# A Two-Helix Minibinder on a Phytocyanin Surface

The surface we looked at belongs to a phytocyanin domain-containing protein from Dendrobium. It is made mostly of loops, with a phenylalanine toward one side, a tyrosine among small glycines, and a helical stretch carrying an aspartate. A 71-residue minibinder covered it with two helices.

Target: MAQQRLWVALLVILLLKSKPTESNHYVVGDNEGWTYGVSSWPKGKVFYHNNVLVCMYEAVFNYQAGFHNVVRVNRHEYETCQPNPNSKTYDSGHDELRLKRGMNYFICSVPGHCHDGGMNISINAL

Starting binder: PSPEEELRRIERRFADGFFEQYERNLELIMREQGVSEAEARAQQREQFRQLRAFFRSRRRAAREARRAAEQ

Backbone model:
């Protein structure tokens, strides 16, 4: 009885000490946004995946509509800069995309922008 | 061709694409943001400046790499 009450009290204290997780947006490219050469932006950063029951983690892509787009791709498509023709293309100029657990790959599919323009990022979301 | 020459060729291709789409993008900016033509043209100048700045940086890096390899 005393030890069970100790475990229950510890569990309640741990739950009461957990802070509610806030919504977090990772602004791709920071102030410069989704533009040429953004491929290096993820270096040295820690990313978490989206869990709507705990915290919303999204990548935010800011750019001028008409100049770029955002396509979520798999690893092969990322490495070749060749998106699946059936992939959804985001082109609004402000796109908020949820991060899945594990690797997340995003490119701009405007011709040349991924391959030659450095508009591809990979994010490992914990 | 040298890496710098290849980068200039690629930059010209990007510039050609930018101007090929210029009027479409001008219209898009004005419609989506509700801004004047003058503001929309200013935004396009900034986009082109970013394009040129990126390729200048790439050529600078290529020159530095070449000089390092010659040592």
């Amino acid at each position: 009885m005393a030890q069970q009450r100790l475990w229950v009290a510890l569990l309640v204290i741990l739950l009461l000490k957990s802070k509610p997780t806030e919504s977090n947006h990772y602004v791709v490219g920071d102030n410069e946004g989704w533009t040429y050469g953004v491929s290096s932006w993820p270096k040295g950063k820690v990313f978490y995946h989206n869990n709507v029951l705990v915290c919303m983690y999204e990548a935010v892509f800011n750019y001028q509509a008409g100049f770029h787009n955002v396509v979520r791709v798999n690893r092969h498509e990322y490495e070749t800069c060749q998106p699946n023709p059936n992939s959804k293309t985001y082109d609004s100029g402000h796109d908020e995309l949820r991060l899945k657990r594990g690797m997340n790959y995003f490119i701009c599919s405007v011709p040349g922008h991924c391959h030659d323009g450095g508009m591809n990022i990979s994010i490992n979301a914990l | 061709p040298s890496p710098e020459e290849e980068l200039r060729r690629i930059e010209r291709r990007f510039a050609d694409g930018f101007f090929e789409q210029y009027e479409r993008n001008l219209e898009l900016i004005m419609r989506e943001q509700g801004v004047s033509e003058a503001e929309a043209r200013a935004q396009q100048r900034e986009q082109f400046r970013q394009l040129r700045a990126f390729f200048r940086s790439r050529r600078r890096a290529a020159r530095e790499a070449r000089r390092a390899a010659e040592q």

Every structure here was modelled, and every binding outcome was predicted from those models rather than measured.

At the start, the binder's Phe18, Asn25, Ile29, Gln44 and Gln47 surrounded the target's Phe67. Its Phe14, Leu51 and Phe54 met the target's Tyr36, while Ile10, Arg13, Phe14 and Arg58 reached the target's Asp116. A script made swaps in the binder, and each variant was compared with the reference, the best design up to that point.

## Around the target's Phe67

We began with Gln47Phe, and predicted binding went down sharply. The glutamine had rested against the target's Phe67, but the variant could not be placed on the target with confidence. A bulky, nonpolar ring probably fitted this spot poorly.

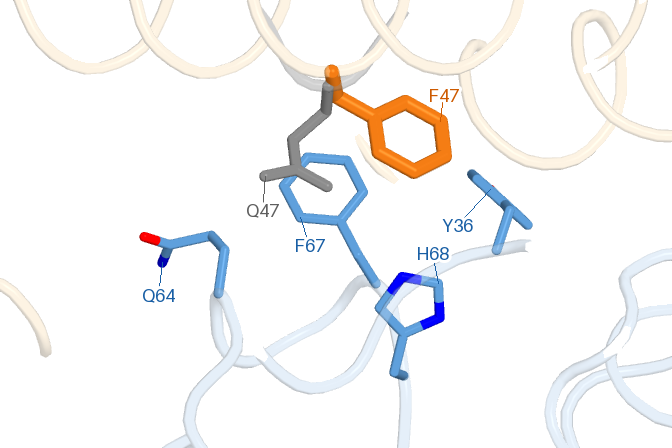
Gln47Phe overlaid on the reference pose near the target's Tyr36, Gln64, Phe67 and His68, with the old side chain gray, the new one orange and target residues blue. Throughout, dashed lines are the polar contacts of just the one model drawn; the discussion ignores those that don't recur across predictions.

As for Arg13His, Leu28Trp, Gln43Thr and Leu51Gln together, modelled binding suffered badly, and no reliable pose emerged. Arg13 had formed a salt bridge with the target's Asp116, while Leu28 and Leu51 had touched its Ala65 and Tyr36. Histidine, shorter and mostly uncharged, would struggle to keep that bridge, though no swap could be blamed individually.

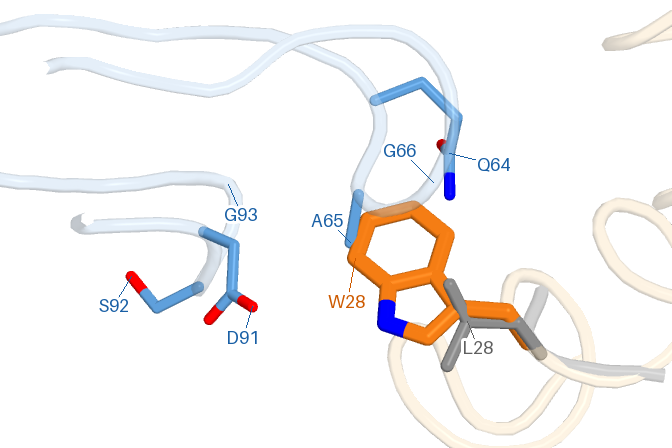
Leu28Trp overlaid on the reference pose near the target's Gln64, Ala65 and Gly66.

With Ser2Asp, Asn25Gln and Arg58Glu, the binder was expected to bind worse. Position 2 made no lasting contact either way. The longer Gln25 still touched the target's Phe67 but lost asparagine's hydrogen bond to the Gly66 backbone. Glu58 gave up arginine's bond to the backbone of the target's Asp116. Either loss could have mattered.

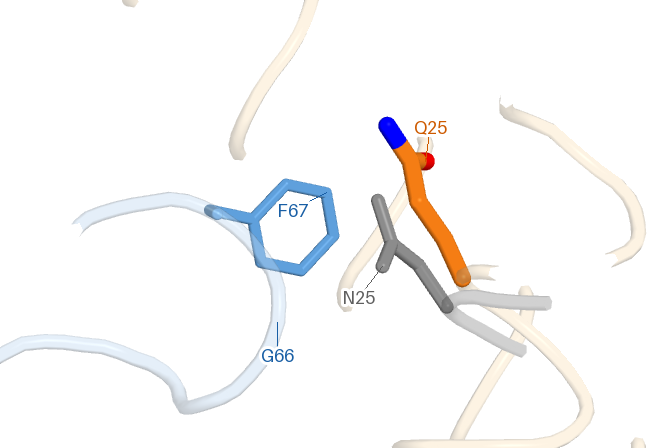
Asn25Gln beside the target's Gly66 and Phe67.

## The Tyr36 patch and its surroundings

Next came Phe54Tyr, and predicted binding went up. Both rings lay against the target's Tyr36, Gly37 and Gly117, where glycines leave room for a flat side chain. The added hydroxyl gained no identified partner, so the contacts did not explain the improvement. This variant became the reference.

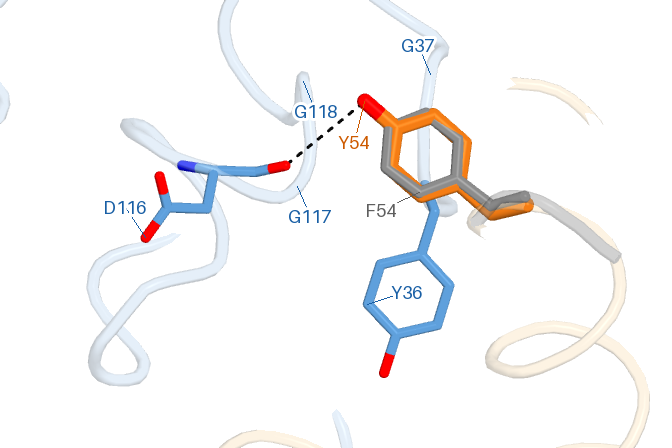
Phe54Tyr among the target's Tyr36, Gly37, Asp116 and Gly117.

On the matter of Leu28Ile, Gln33Glu, Leu51Met and Tyr54Glu, computed binding suffered heavily, and the pose was uncertain. Gln33 had been hydrogen-bonded to the target's Gln64. One suspect among the swaps was Glu54, which replaced the ring covering the target's Tyr36 and glycines with a charge that is costly to bury.

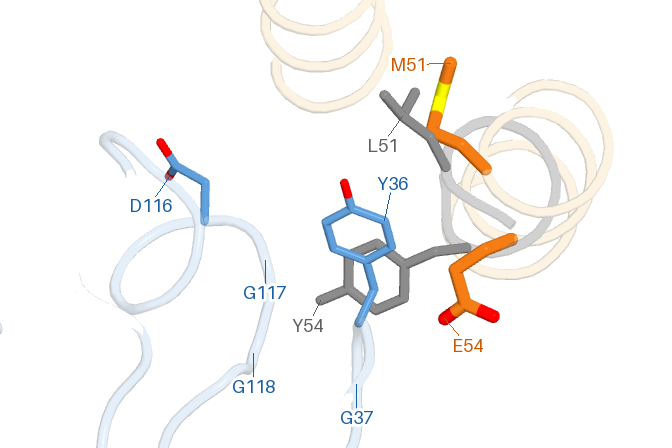
Tyr54Glu and Leu51Met overlaid on the reference pose near the target's Tyr36, Gly37 and Gly117.

When Phe14His, Gln33Ser, Gln43Tyr and Gln47Trp were made, the binder was predicted to bind far worse and found no dependable pose. Phe14 had spanned the target's Tyr36, Gly112, His113, Asp116 and Gly117, and histidine made that position more polar. All three glutamines had contacted the target's Gln64, so the damage could have come from either region.

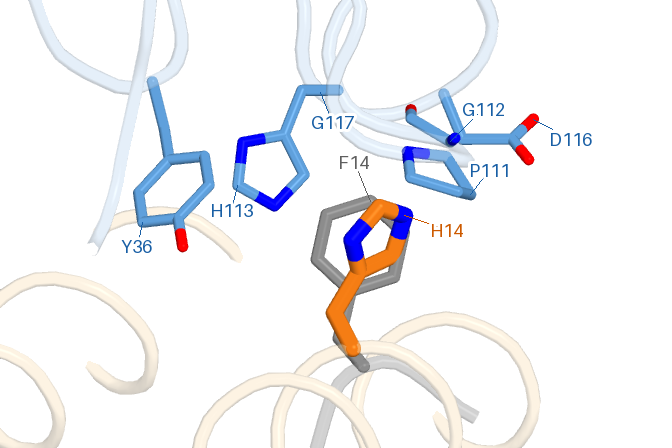
Phe14His overlaid on the reference pose near the target's Tyr36, Gly112, His113 and Asp116.

For Leu26Lys alone, predicted binding went down. Neither side chain held a steady contact, yet the binder's Asn25 lost its bond to the target's Gly66 backbone, and Leu28 and Ile29 left the target's Ala65 and Gln64. The swap may have subtly shifted how the first helix sat.

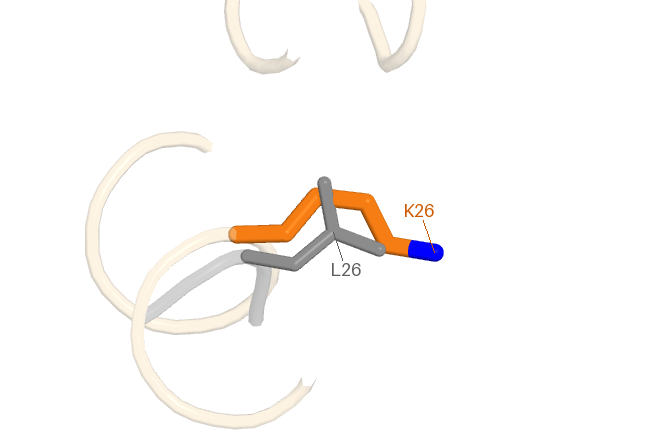
Leu26Lys, with no target residue near enough to draw.

Turning to Phe14His, Gln47Met and Tyr54Trp, modelled binding suffered severely, with no trustworthy pose. Both rings that had touched the target's Tyr36 changed, one becoming more polar and the other larger, and the amide beside its Gln64 and Phe67 was gone. Their effects could not be separated.

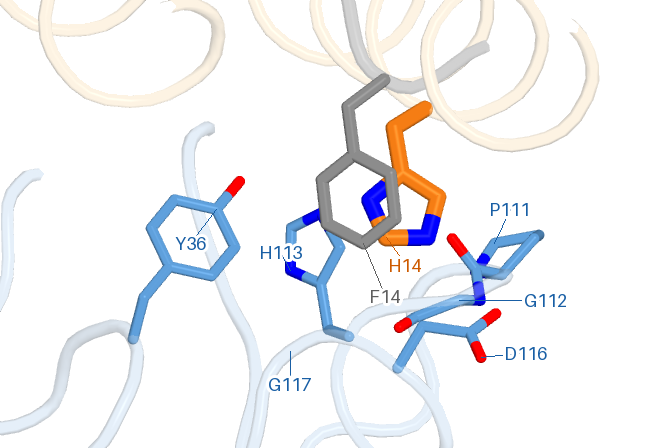
Phe14His shown with the target's Tyr36, Gly112, His113 and Asp116.

## From Asp116 across to His68

Given Arg58Met, the binder was expected to bind worse. Methionine could not replace arginine's hydrogen bond to the backbone of the target's Asp116, and made no stable contact. Farther away, the binder's Asn25 also lost its bond to the target's Gly66.

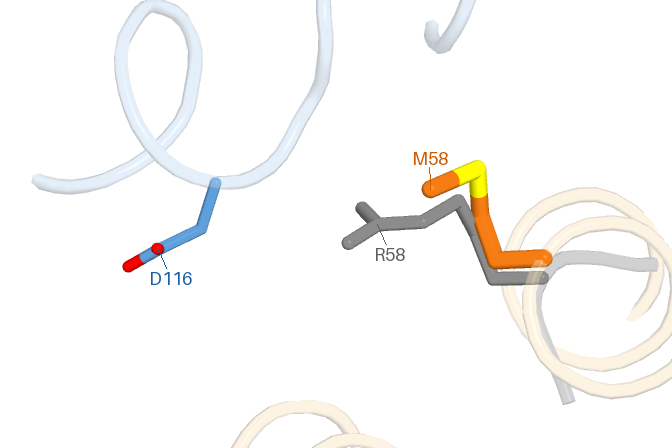
Arg58Met near the target's Asp116.

With Gln47Glu, Leu51Gln and Arg58His, predicted binding dropped steeply. Glu47 gained hydrogen bonds to the target's Tyr36 and His68, and Gln51 also bonded to Tyr36, while His58 lost hold of the target's Asp116. New hydrogen bonds were not enough, perhaps because a greasy leucine and the arginine left at the same time.

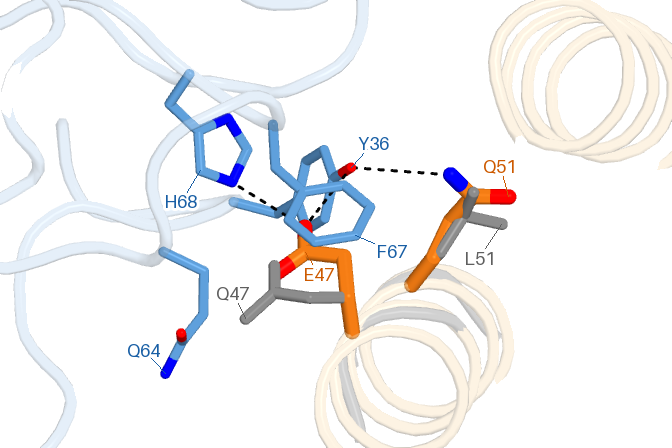
Gln47Glu and Leu51Gln beside the target's Tyr36, Gln64, Phe67 and His68.

In the case of Leu51Met, computed binding was essentially unaffected, and the reference stayed. Methionine, also nonpolar, sat against the target's Tyr36 as leucine had. The binder's Leu28 slipped off the target's Ala65 at no evident cost. This also made Met51 an unlikely sole cause of the earlier decline involving Tyr54Glu.

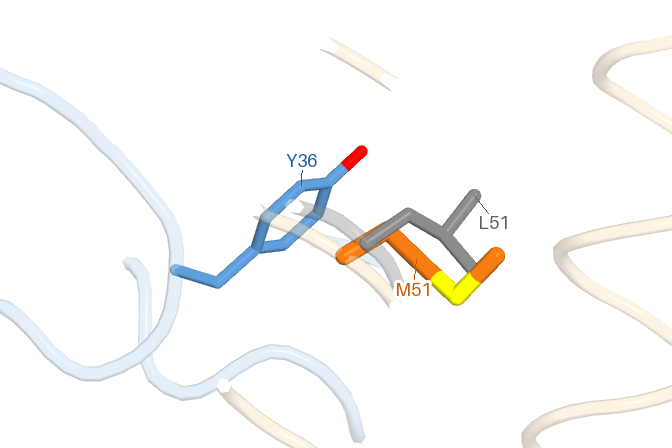
Leu51Met beside the target's Tyr36.

Once Phe14Ser, Tyr54His and Phe55Tyr were made, the binder was predicted to bind much worse, and its placement was unresolved. Phe55 had only grazed the target's Asp116. The other swaps put smaller, more polar groups on the patch around the target's Tyr36 and Gly117, plausibly leaving it poorly covered.

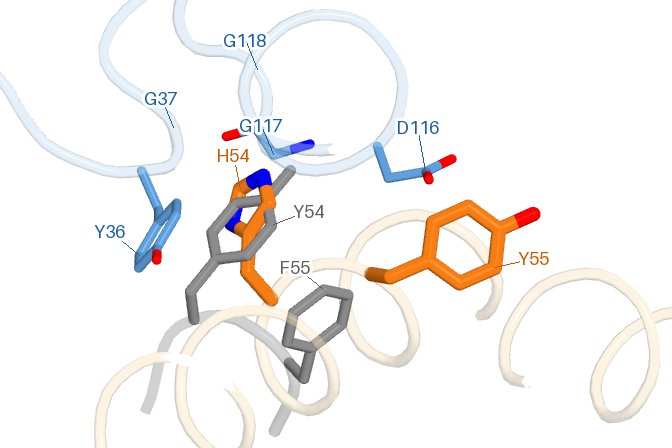
Tyr54His and Phe55Tyr overlaid on the reference pose near the target's Tyr36, Asp116 and Gly117.

Then came Arg58Asn, and predicted binding went far down. The short amide no longer reached the backbone of the target's Asp116. Methionine had lost the same bond at less cost, so the contacts did not explain the size of this drop.

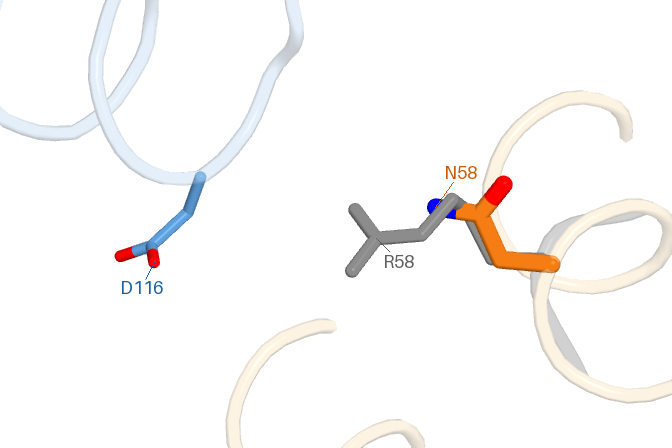
Arg58Asn near the target's Asp116.

As for Gln44Asn, Gln47Asp, Leu51Phe and Arg58Lys, modelled binding suffered greatly. Asn44 still touched the target's Phe67, Asp47 hydrogen-bonded to its Tyr36, and Phe51 leaned on that same tyrosine. However, Lys58 let go of the target's Asp116, and the binder's Gln43 lost its bond to the target's Gln64. Shorter side chains beside a bulkier ring may have fitted less well.

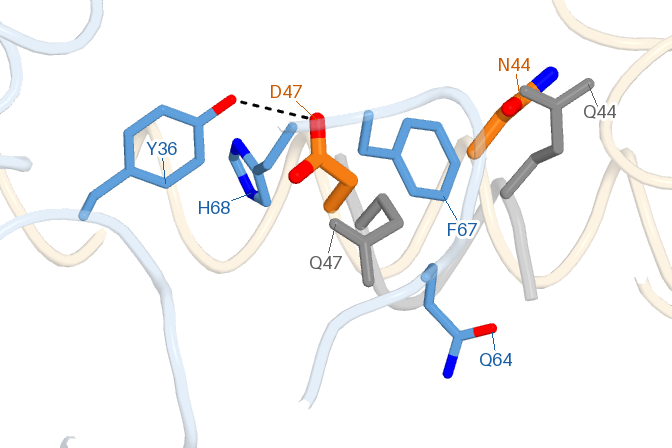
Gln47Asp and Gln44Asn beside the target's Tyr36, Gln64, Phe67 and His68.

## Across both binder helices

With Phe14Leu, Leu26Lys, Gln47Glu and Gln50Lys, the binder was expected to bind better. Leu14 kept a smaller footprint, on the target's Gly112 and Asp116, and Lys26 remained out of contact. Glu47 hydrogen-bonded to the target's Thr35 and His68 while lying against Tyr36 and Phe67. Lys50 traded glutamine's bond to the target's Thr35 for a salt bridge and a backbone bond with Glu32. The binder's Gln21 also engaged the backbone of the target's Gly66 and Phe67.

This polar network may have driven the gain, but no swap was isolated here, and Lys26 and Glu47 had each appeared in poorer variants. All four swaps entered the new reference.

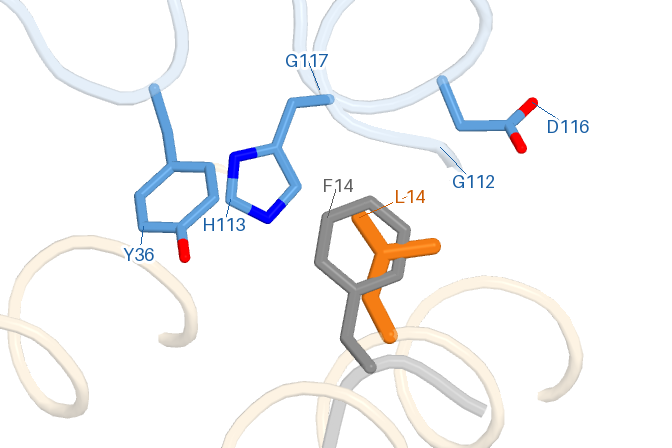
Phe14Leu among the target's Tyr36, Gly112, His113, Asp116 and Gly117.

For Gln21Asp, Tyr54Ser and Phe55Trp, predicted binding plunged, and no credible pose remained. Aspartate is shorter than glutamine and cannot donate hydrogen bonds, which probably threatened the links to the target's Gly66 and Phe67 backbone. Serine also removed the ring over the target's Tyr36, while tryptophan added bulk at the edge.

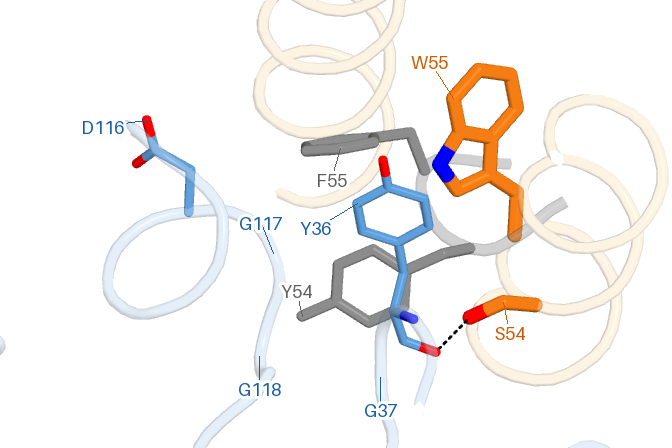
Tyr54Ser and Phe55Trp overlaid on the reference pose near the target's Tyr36, Asp116 and Gly117.

On the matter of Leu14Phe, Phe18Gly, Gln43Met and Glu47Phe, computed binding suffered sharply, without a settled pose. Position 14 merely regained its original residue. Glycine, however, removed a ring from the target's Phe67 and could have loosened the helix. Met43 and Phe47 could not reproduce the hydrogen bonds to the target's Gln64, Thr35 and His68.

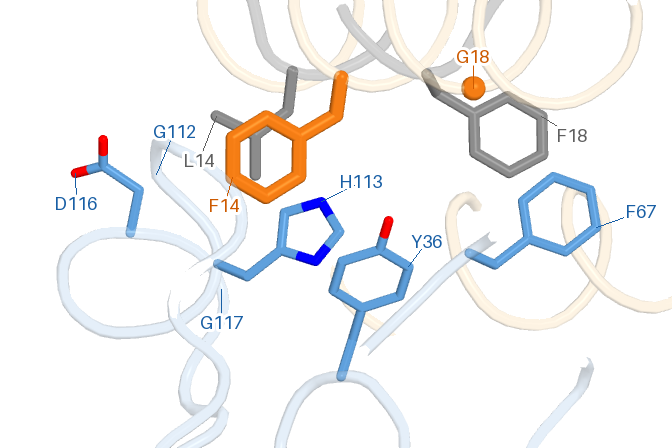
Leu14Phe and Phe18Gly overlaid on the reference pose near the target's Tyr36, Phe67, Gly112 and Asp116.

When Tyr22Phe, Leu28Ser and Arg58Lys were made, the binder was predicted to bind better. Phe22 stayed on the target's Phe67, now without a hydroxyl, and the binder's Gln43 joined it there. Position 28 had no steady contact before or after. A more hydrophobic setting for Phe67 may have helped, though no swap was tested alone. Lys58 lost the bond to the target's Asp116, so that bond was dispensable in this combination. All three swaps were kept.

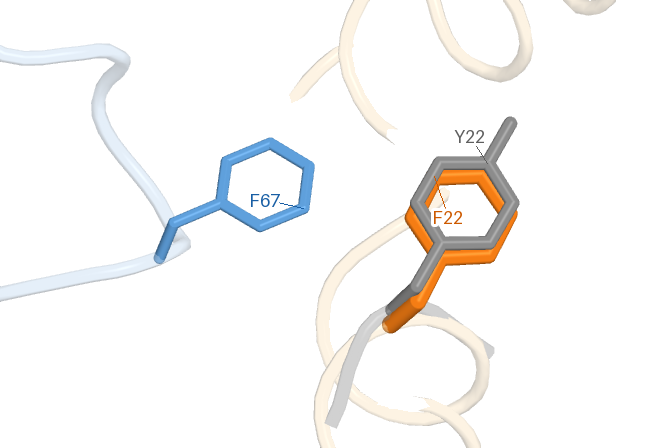
Tyr22Phe beside the target's Phe67.

## The whole interface

That variant was the best overall, with a confidently modelled interface and far better predicted binding than the start. It carried Phe14Leu, Tyr22Phe, Leu26Lys, Leu28Ser, Gln47Glu, Gln50Lys, Phe54Tyr and Arg58Lys.

Final binder: PSPEEELRRIERRLADGFFEQFERNKESIMREQGVSEAEARAQQREEFRKLRAYFRSKRRAAREARRAAEQ

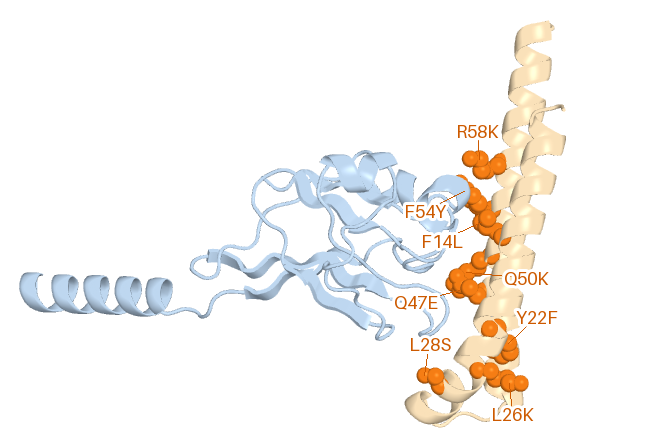
The final complex, with the target pale blue, the binder pale orange and side chains that differ from the start shown as orange spheres.

So what did this target want? The predictions favored enclosing its Phe67 with the binder's Phe18, Phe22 and Ile29, supported by glutamines at 43 and 44. Over the target's Tyr36 they favored leucine or methionine at binder position 51 and tyrosine at 54, the only improvement traced to a single swap. Nonpolar Ile10 and Leu14 covered the target's Asp116 region.

Around those patches, the favored design used polar side chains of suitable reach. Its Gln21 and Asn25 bonded to the target's loop backbone at Gly66, Glu47 to the target's Thr35 and His68, and Lys50 to the backbone of the target's Glu32, although that salt bridge did not persist.

The predictions argued against phenylalanine at binder position 47, and against methionine or asparagine in place of Arg58, where lysine was tolerated in one combination. On the weaker evidence of combined swaps, they also disfavored polar residues at 14 and 51, and anything that took the phenyl ring away from 18 or 54.